The target is an AraC family transcriptional regulator from Haloferax elongans.

Target sequence: MDREPTTVVGIQTHYEGDDSIFEALWQEFGQRWDEFQSLATGDEAFGVMTDVDLETMEFDYTVGVAVDTPDEVPDELVTVDVPGGSYAVFETTLERFESDHEAVLSEWLPQSGYEHGASPEFELYGPEFESGDPTSAYDYYVPVTPTE

Starting minibinder: SMFGRRMQFILGFYILEEIEKANPEDKEKYEEFKKIQIKRMPEMSDEELKEMLRELVEILKRLQ

Modelled complex:
């Protein structure tokens, strides 16, 4: 499951304890979908956690689309780079996520010959994804690197 | 929200990873500790999970 580097362009929010920011972000993304699709190389959306501060439990979260031409992106949008490399990928839903993540990271990964890589985990949402539906499927990407 | 809860779960996983890394002499102890906490997270309410994350951060701070 090797990926080339991806440039994601989207809208970003900062999390510092208020969970309502995620619904607001997805609502804005959906309202601006035509704008994002005009920039995108594909029909998928990315969700990316960056700038994580574990001591304050704060981070940035970006919802966006892959682009080939970051120079043509409006200045008010945020650009996030998703590193290339090897990823373990699993299909999940919001309601299943904790169980599925535990199964992959705590059960599969220790037996796999891989270990957790340094890149961010991220979500990839197909065109049929519905952010208000906890049973709507999406793909979750976990960076991996071979164990010595 | 379920998005918020997912993000908190991921954050908790990262904190537990850092606790394990900070204790290489006791790696097996903290691998088991991490495993136990991850299995408990899905059973917690949103408020219980937030409290657990605060406690884990305090543990991490003491190790640094």
């Amino acid at each position: 499951m090797d990926r080339e580097p991806t440039t994601v362009v989207g809208i970003q929010t900062h999390y510092e304890g208020d969970d309502s920011i995620f619904e607001a972000l997805w609502q804005e993304f959906g309202q601006r979908w035509d704008e994002f699709q005009s920039l995108a190389t594909g029909d998928e959306a990315f969700g990316v956690m960056t700038d994580v501060d574990l001591e304050t439990m704060e981070f940035d979260y970006t919802v966006g689309v892959a682009v080939d031409t970051p120079d043509e992106v409006p200045d008010e949008l945020v650009t996030v780079d998703v590193p290339g490399g090897s990823y373990a990928v699993f299909e999940t839903t919001l309601e299943r996520f904790e169980s599925d993540h535990e199964a992959v990271l705590s059960e599969w990964l220790p037996q796999s010959g891989y270990e957790h890589g340094a890149s961010p985990e991220f979500e990839l949402y197909g065109p049929e994804f519905e952010s208000g539906d906890p049973t709507s499927a999406y793909d979750y990407y976990v960076p991996v690197t071979p164990t010595e | 929200s379920m998005f918020g809860r997912r993000m908190q779960f991921i954050l908790g996983f990262y904190i537990l990873e850092e606790i394990e890394k900070a204790n290489p002499e006791d790696k097996e102890k903290y691998e088991e500790f991490k495993k136990i906490q991850i299995k408990r997270m899905p059973e917690m309410s949103d408020e219980e999970l937030k409290e657990m994350l605060r406690e884990l951060v305090e543990i991490l701070k003491r190790l640094q």

All structures and binding effects described here are computed predictions, not measurements.

## F3H and E17R

On the binder's first helix, Phe3 rests against target Phe22, Trp26 and Leu94, while Glu17 grazes target His116. Compared with the starting design, our template, the F3H/E17R variant ranks lower for predicted binding. His3 keeps the same neighbors and Arg17 hydrogen-bonds to His116. A polar ring may suit this hydrophobic patch less well, but the contacts do not explain the decline.

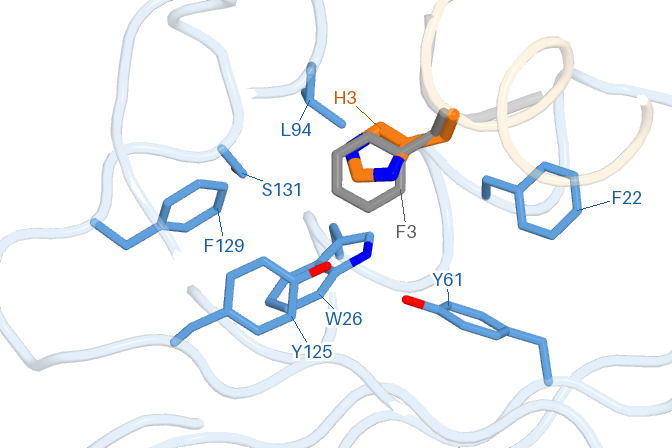
F3H near target Phe22, Trp26 and Leu94, with the old side chain gray, the new one orange and target residues blue. Only one of the repeated predictions is pictured each time, with dashes for its possible hydrogen bonds; the description keeps to bonds found in a majority of the models.

## F3V and G4M

F3V shrinks the same ring, and G4M adds a side chain where the binder only skims target Asp19 and Phe22. The modelled interface is far worse than the template's. Val3 loses target Trp26 and Leu94. Met4 reaches target Tyr15, Asp19 and Phe22, but binder Gln8 loses its hydrogen bond to Tyr15. A gap beside a crowded spot may unseat the helix.

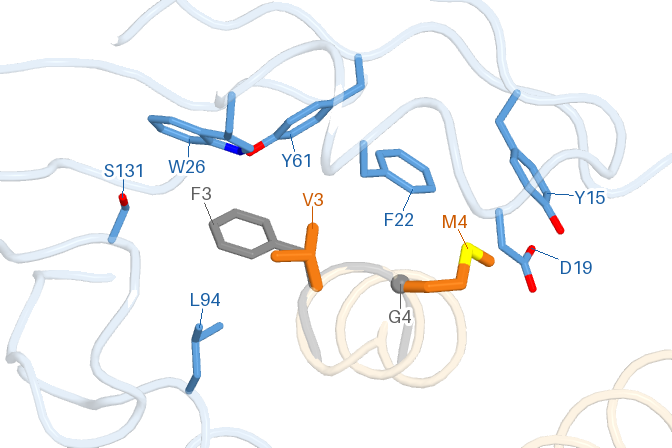
F3V and G4M with target Tyr15, Asp19, Phe22 and Trp26.

## I10E and I15V

Binder Ile10 nestles among target Met49, Phe97 and Tyr140, and Ile15 leans on target Leu54. With I10E and I15V, predicted affinity falls steeply. Glu10 hydrogen-bonds to Tyr140 but loses Phe97 and lies near target Glu123, while Val15 scarcely reaches Leu54. Burying one acid beside another is probably costly, and the shorter valine may add to the loss.

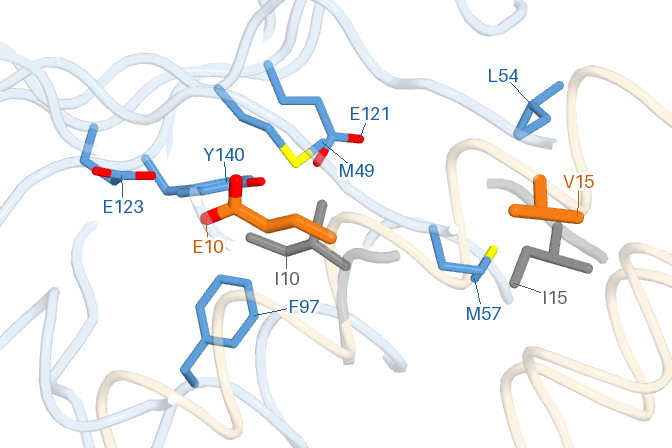
I10E and I15V with target Met49, Leu54, Phe97 and Glu123.

## E17D and Q64V

Binder Glu17 and the terminal Gln64 make only glancing contact with target His116 and Glu55, respectively. The prediction for E17D with Q64V is weakened binding. Neither new residue holds a steady contact, and binder Phe13 parts from His116. These polar edge positions may contribute more than their light contacts suggest.

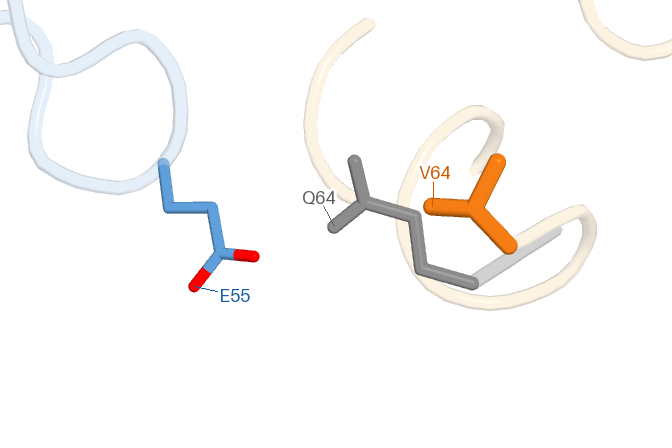
Q64V beside target Glu55.

## Q8I and A22R

Binder Gln8 hydrogen-bonds to target Tyr15, while Ala22, farther along the first helix, has no lasting partner. The model says Q8I with A22R strengthens the interface, and this variant becomes the template. Ile8 lies against Tyr15, and Arg22 forms a salt bridge with target Glu55. Either could help: a hydrocarbon side chain suits an aromatic ring, and arginine is long enough to reach an acid that alanine cannot.

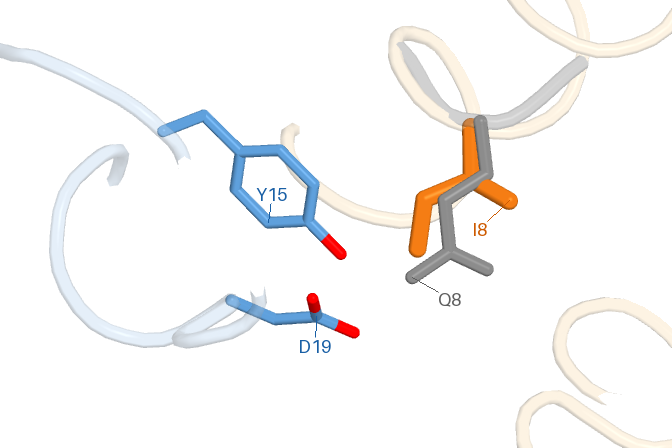
Q8I with target Tyr15 and Asp19.

## I8L and F13Y

Binder Ile8 now covers target Tyr15, and Phe13 touches target His101, Leu105 and His116. With I8L and F13Y in place, the target is predicted to be engaged less well. Leu8 still meets Tyr15, while Tyr13 keeps His101 and Leu105 but loses His116. The cause could be that loss or leucine's different branching.

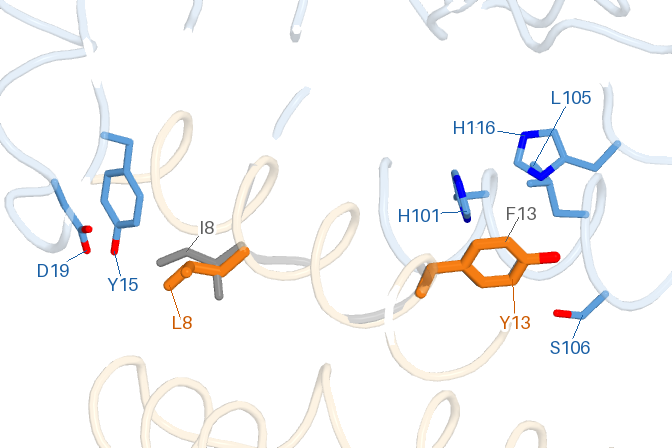
I8L and F13Y with target Tyr15, His101, Leu105 and His116.

## R6E and R54A

Binder Arg6 forms a salt bridge with target Glu123, hydrogen-bonds to target Tyr61, Tyr125 and Tyr138, and lies along target Leu94 and Phe97. Arg54, on the binder's third helix, contacts target Met57. The R6E/R54A variant ranks below the template for predicted binding. Glu6 retains only Phe97 and the Tyr138 bond, and Ala54 hardly reaches Met57. Replacing attraction to Glu123 with repulsion is a likely contributor.

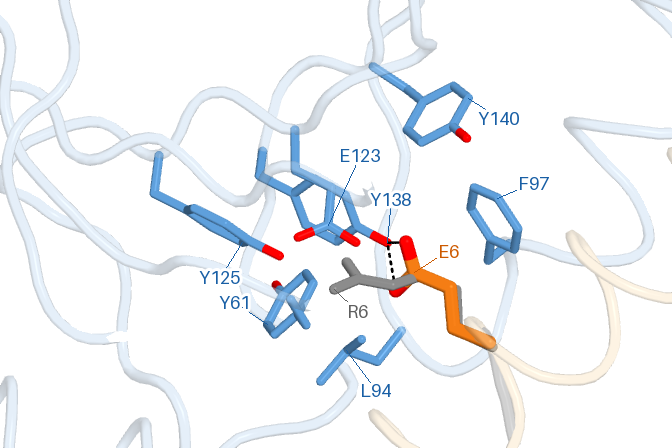
R6E with target Glu123, Tyr61, Tyr125 and Tyr138.

## R5K and R6L

R5K alters the binder's salt-bridge partner for target Glu98, and R6L puts a hydrocarbon at the center of the Arg6 network. The computed interface is poorer than the template's. Lys5 preserves its bridge, but Leu6 touches only target Phe97. Removing the clash of like charges is apparently not enough, since the acid and tyrosines are left without their partner.

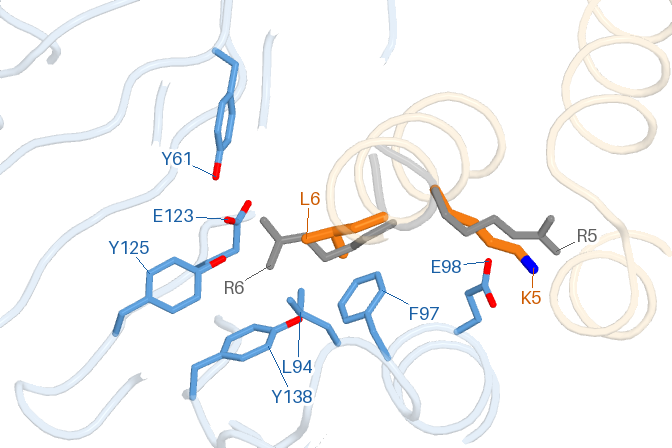
R5K and R6L with target Phe97, Glu98 and Glu123.

## R6K and R54Y

R6K keeps the positive charge facing target Glu123, and R54Y offers a ring to target Met57. Expected affinity drops. Tyr54 maintains its contact, and Lys6 keeps the salt bridge and the bond to target Tyr125, but loses those to Tyr61 and Tyr138. Arginine's broad guanidinium group can serve several partners at once, which may explain why no variant replacing it keeps pace.

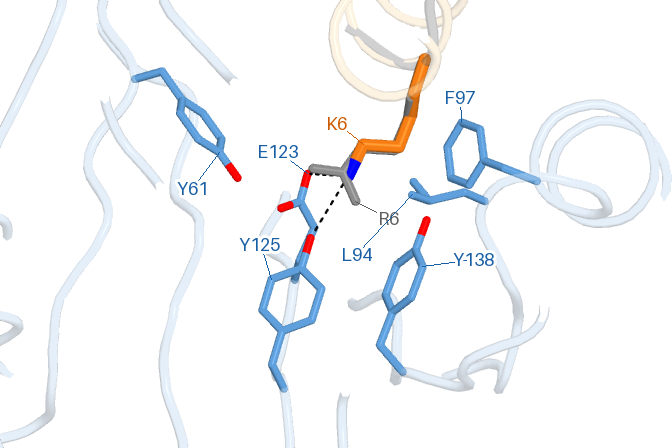
R6K with target Glu123, Tyr61, Tyr125 and Tyr138.

## F3G and R54L

In this template, binder Phe3 touches target Trp26, Leu94, Phe129 and Ser131, and Arg54 still meets target Met57. F3G with R54L is predicted to weaken binding. Leu54 keeps Met57, but Gly3 loses all four partners. Binder Met2 picks up Trp26 and Phe129, apparently an incomplete substitute for the ring. Glycine may also loosen the helix.

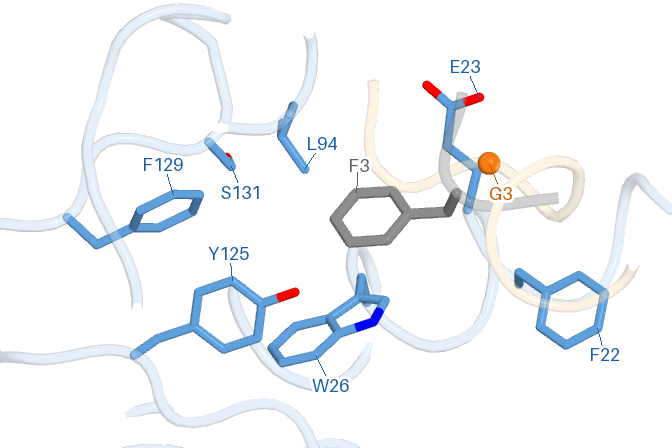
F3G with target Trp26, Leu94, Phe129 and Ser131.

## E18A and K50D

Binder Glu18 lies against target Leu54, and Lys50, on the third helix, pairs with target Asp19. In the model, E18A with K50D weakens the interface. Ala18 only brushes Leu54, and Asp50 forfeits the salt bridge. Both swaps remove an interaction, so the cost is plausibly shared.

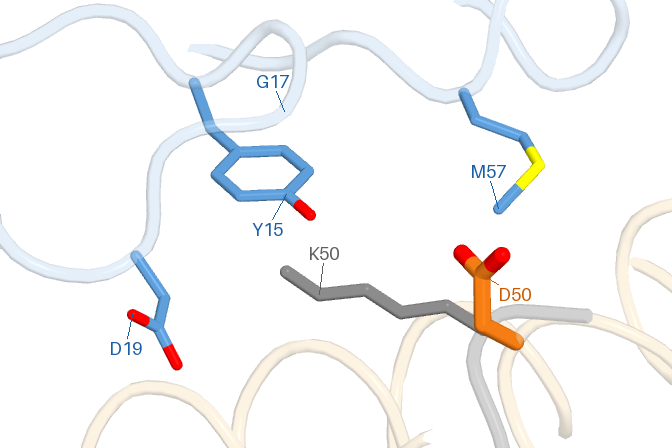
K50D with target Asp19 and Met57.

## G4F and M41L

Binder Gly4 sits lightly against target Asp19 and Phe22, and Met41, on the second helix, skims target Glu98. With G4F and M41L, predicted engagement is far worse. Phe4 meets target Tyr15, Asp19 and Phe22, and Leu41 meets Glu98, but binder Arg5 loses its bridge to that acid. Both variants with bulk at position 4 suffer large losses, suggesting that room is limited there.

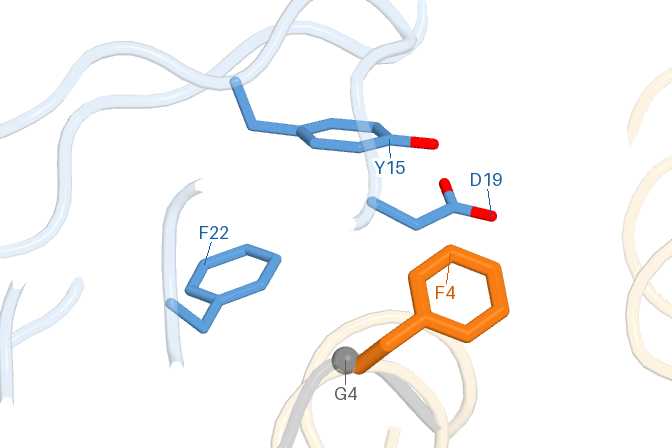
G4F with target Tyr15, Asp19 and Phe22.

## F13Y and P42Q

F13Y again adds a hydroxyl to the binder ring facing target His101, Leu105 and His116. P42Q replaces a second-helix proline that grazes target Glu98. This variant ranks higher for predicted binding and becomes the template. Tyr13 again gives up His116, while Gln42 rests on Glu98 and hydrogen-bonds to target Glu102. Glutamine's amide suits this acidic edge, and removing proline may steady the helix, though neither swap is tested alone.

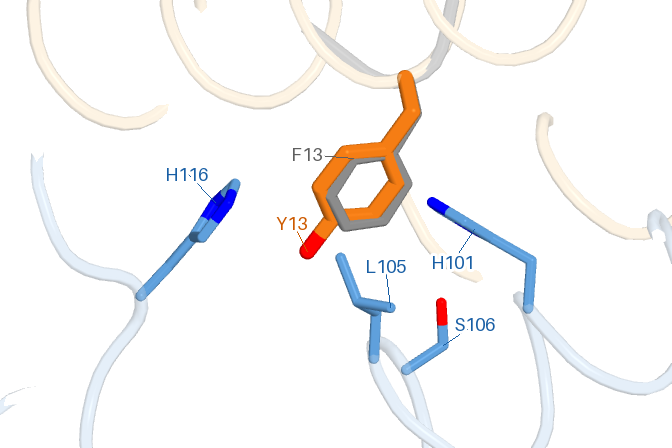
F13Y with target His101, Leu105 and His116.

## G4A and M7N

Binder Gly4 lies just at target Phe22, and Met7 fits among target Phe22, Met49, Phe59 and Tyr61. With G4A and M7N, the modelled interface is about as good as that of the template, which is retained. Ala4 contacts target Asp19 and Phe22, and Asn7 keeps every neighbor except Tyr61. A methyl group seems to fit at position 4, although a gain from one swap could mask a loss from the other.

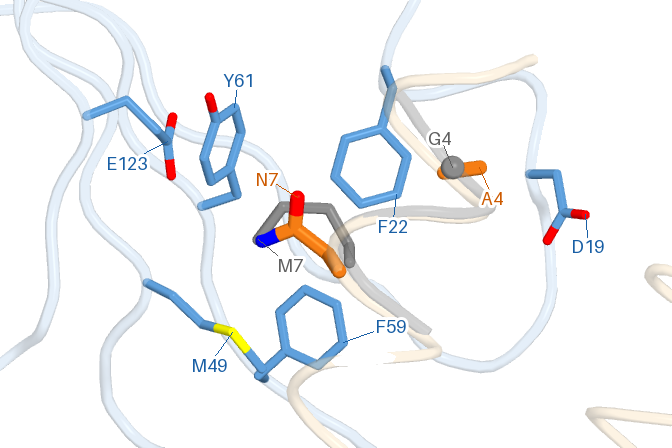
G4A and M7N with target Asp19, Phe22, Met49 and Phe59.

## F3H and M7N

F3H and M7N make two binder positions polar, both bordering target Phe22 and its hydrophobic neighbors. Predicted affinity stays roughly level, and the template stands. Asn7 keeps all of methionine's partners. His3 leaves Phe22 but hydrogen-bonds to target Trp26 and the backbone of target Ser131. These bonds, absent from the earlier His3 variant, may offset the ring's polarity.

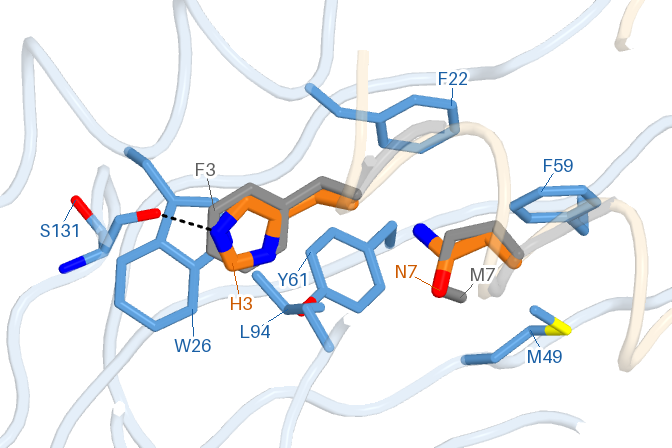
F3H and M7N with target Phe22, Trp26, Phe59 and Ser131.

## M2W and K50R

Binder Met2 touches target Leu94, Glu95 and Pro134, and Lys50 bridges to target Asp19. M2W with K50R gives weaker predicted binding. Both new residues keep those partners, but binder Phe3 loses target Phe129 and Ser131. The bulky tryptophan may displace its neighbor, although a similar shift occurs in the R6K/R54Y variant.

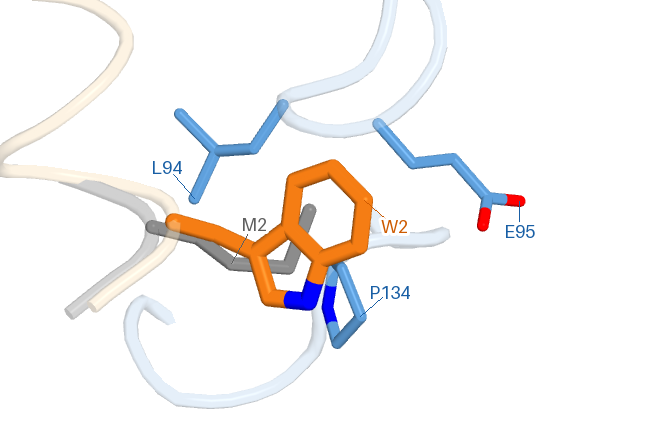
M2W with target Leu94, Glu95 and Pro134.

## What the predictions favor

The best design carries Q8I, A22R, F13Y and P42Q. It is predicted to bind far better than the start, with a confidently modelled interface.

Final sequence: SMFGRRMIFILGYYILEEIEKRNPEDKEKYEEFKKIQIKRMQEMSDEELKEMLRELVEILKRLQ

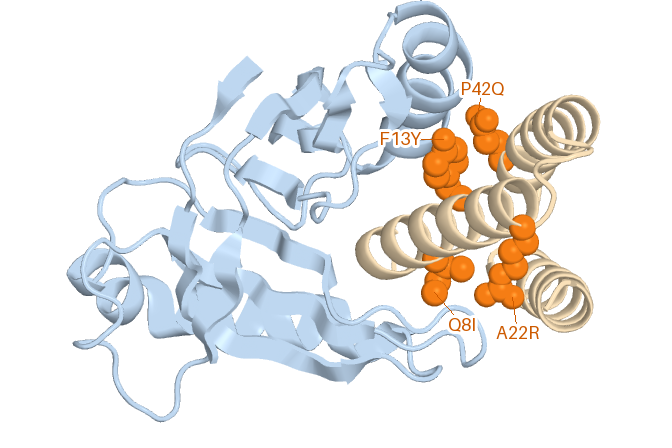
The final complex, with the target pale blue, the binder pale orange and changed side chains as orange spheres.

The binder's first helix carries most of the interface. The predictions favor arginine at position 6, facing target Glu123 and three tyrosines, and a ring at position 3, against target Trp26 and Leu94. Hydrophobic side chains suit binder positions 8, 10, 11 and 15, and the aromatics at 9, 13 and 14 cover more of the target's surface. Position 4 appears to need glycine or alanine, while position 7 accepts methionine or asparagine in the combinations tried.

Around this core, the favored designs meet the target's acids with positive or hydrogen-bonding groups: binder Arg5 with Glu98, Arg22 with Glu55, Lys39 and Gln42 with Glu102, and Lys50 with Asp19. The predictions argue against acids at binder positions 6, 10 and 50, bulk at 4, and small residues at 3. Because every variant pairs two swaps, these preferences for individual positions remain inferences.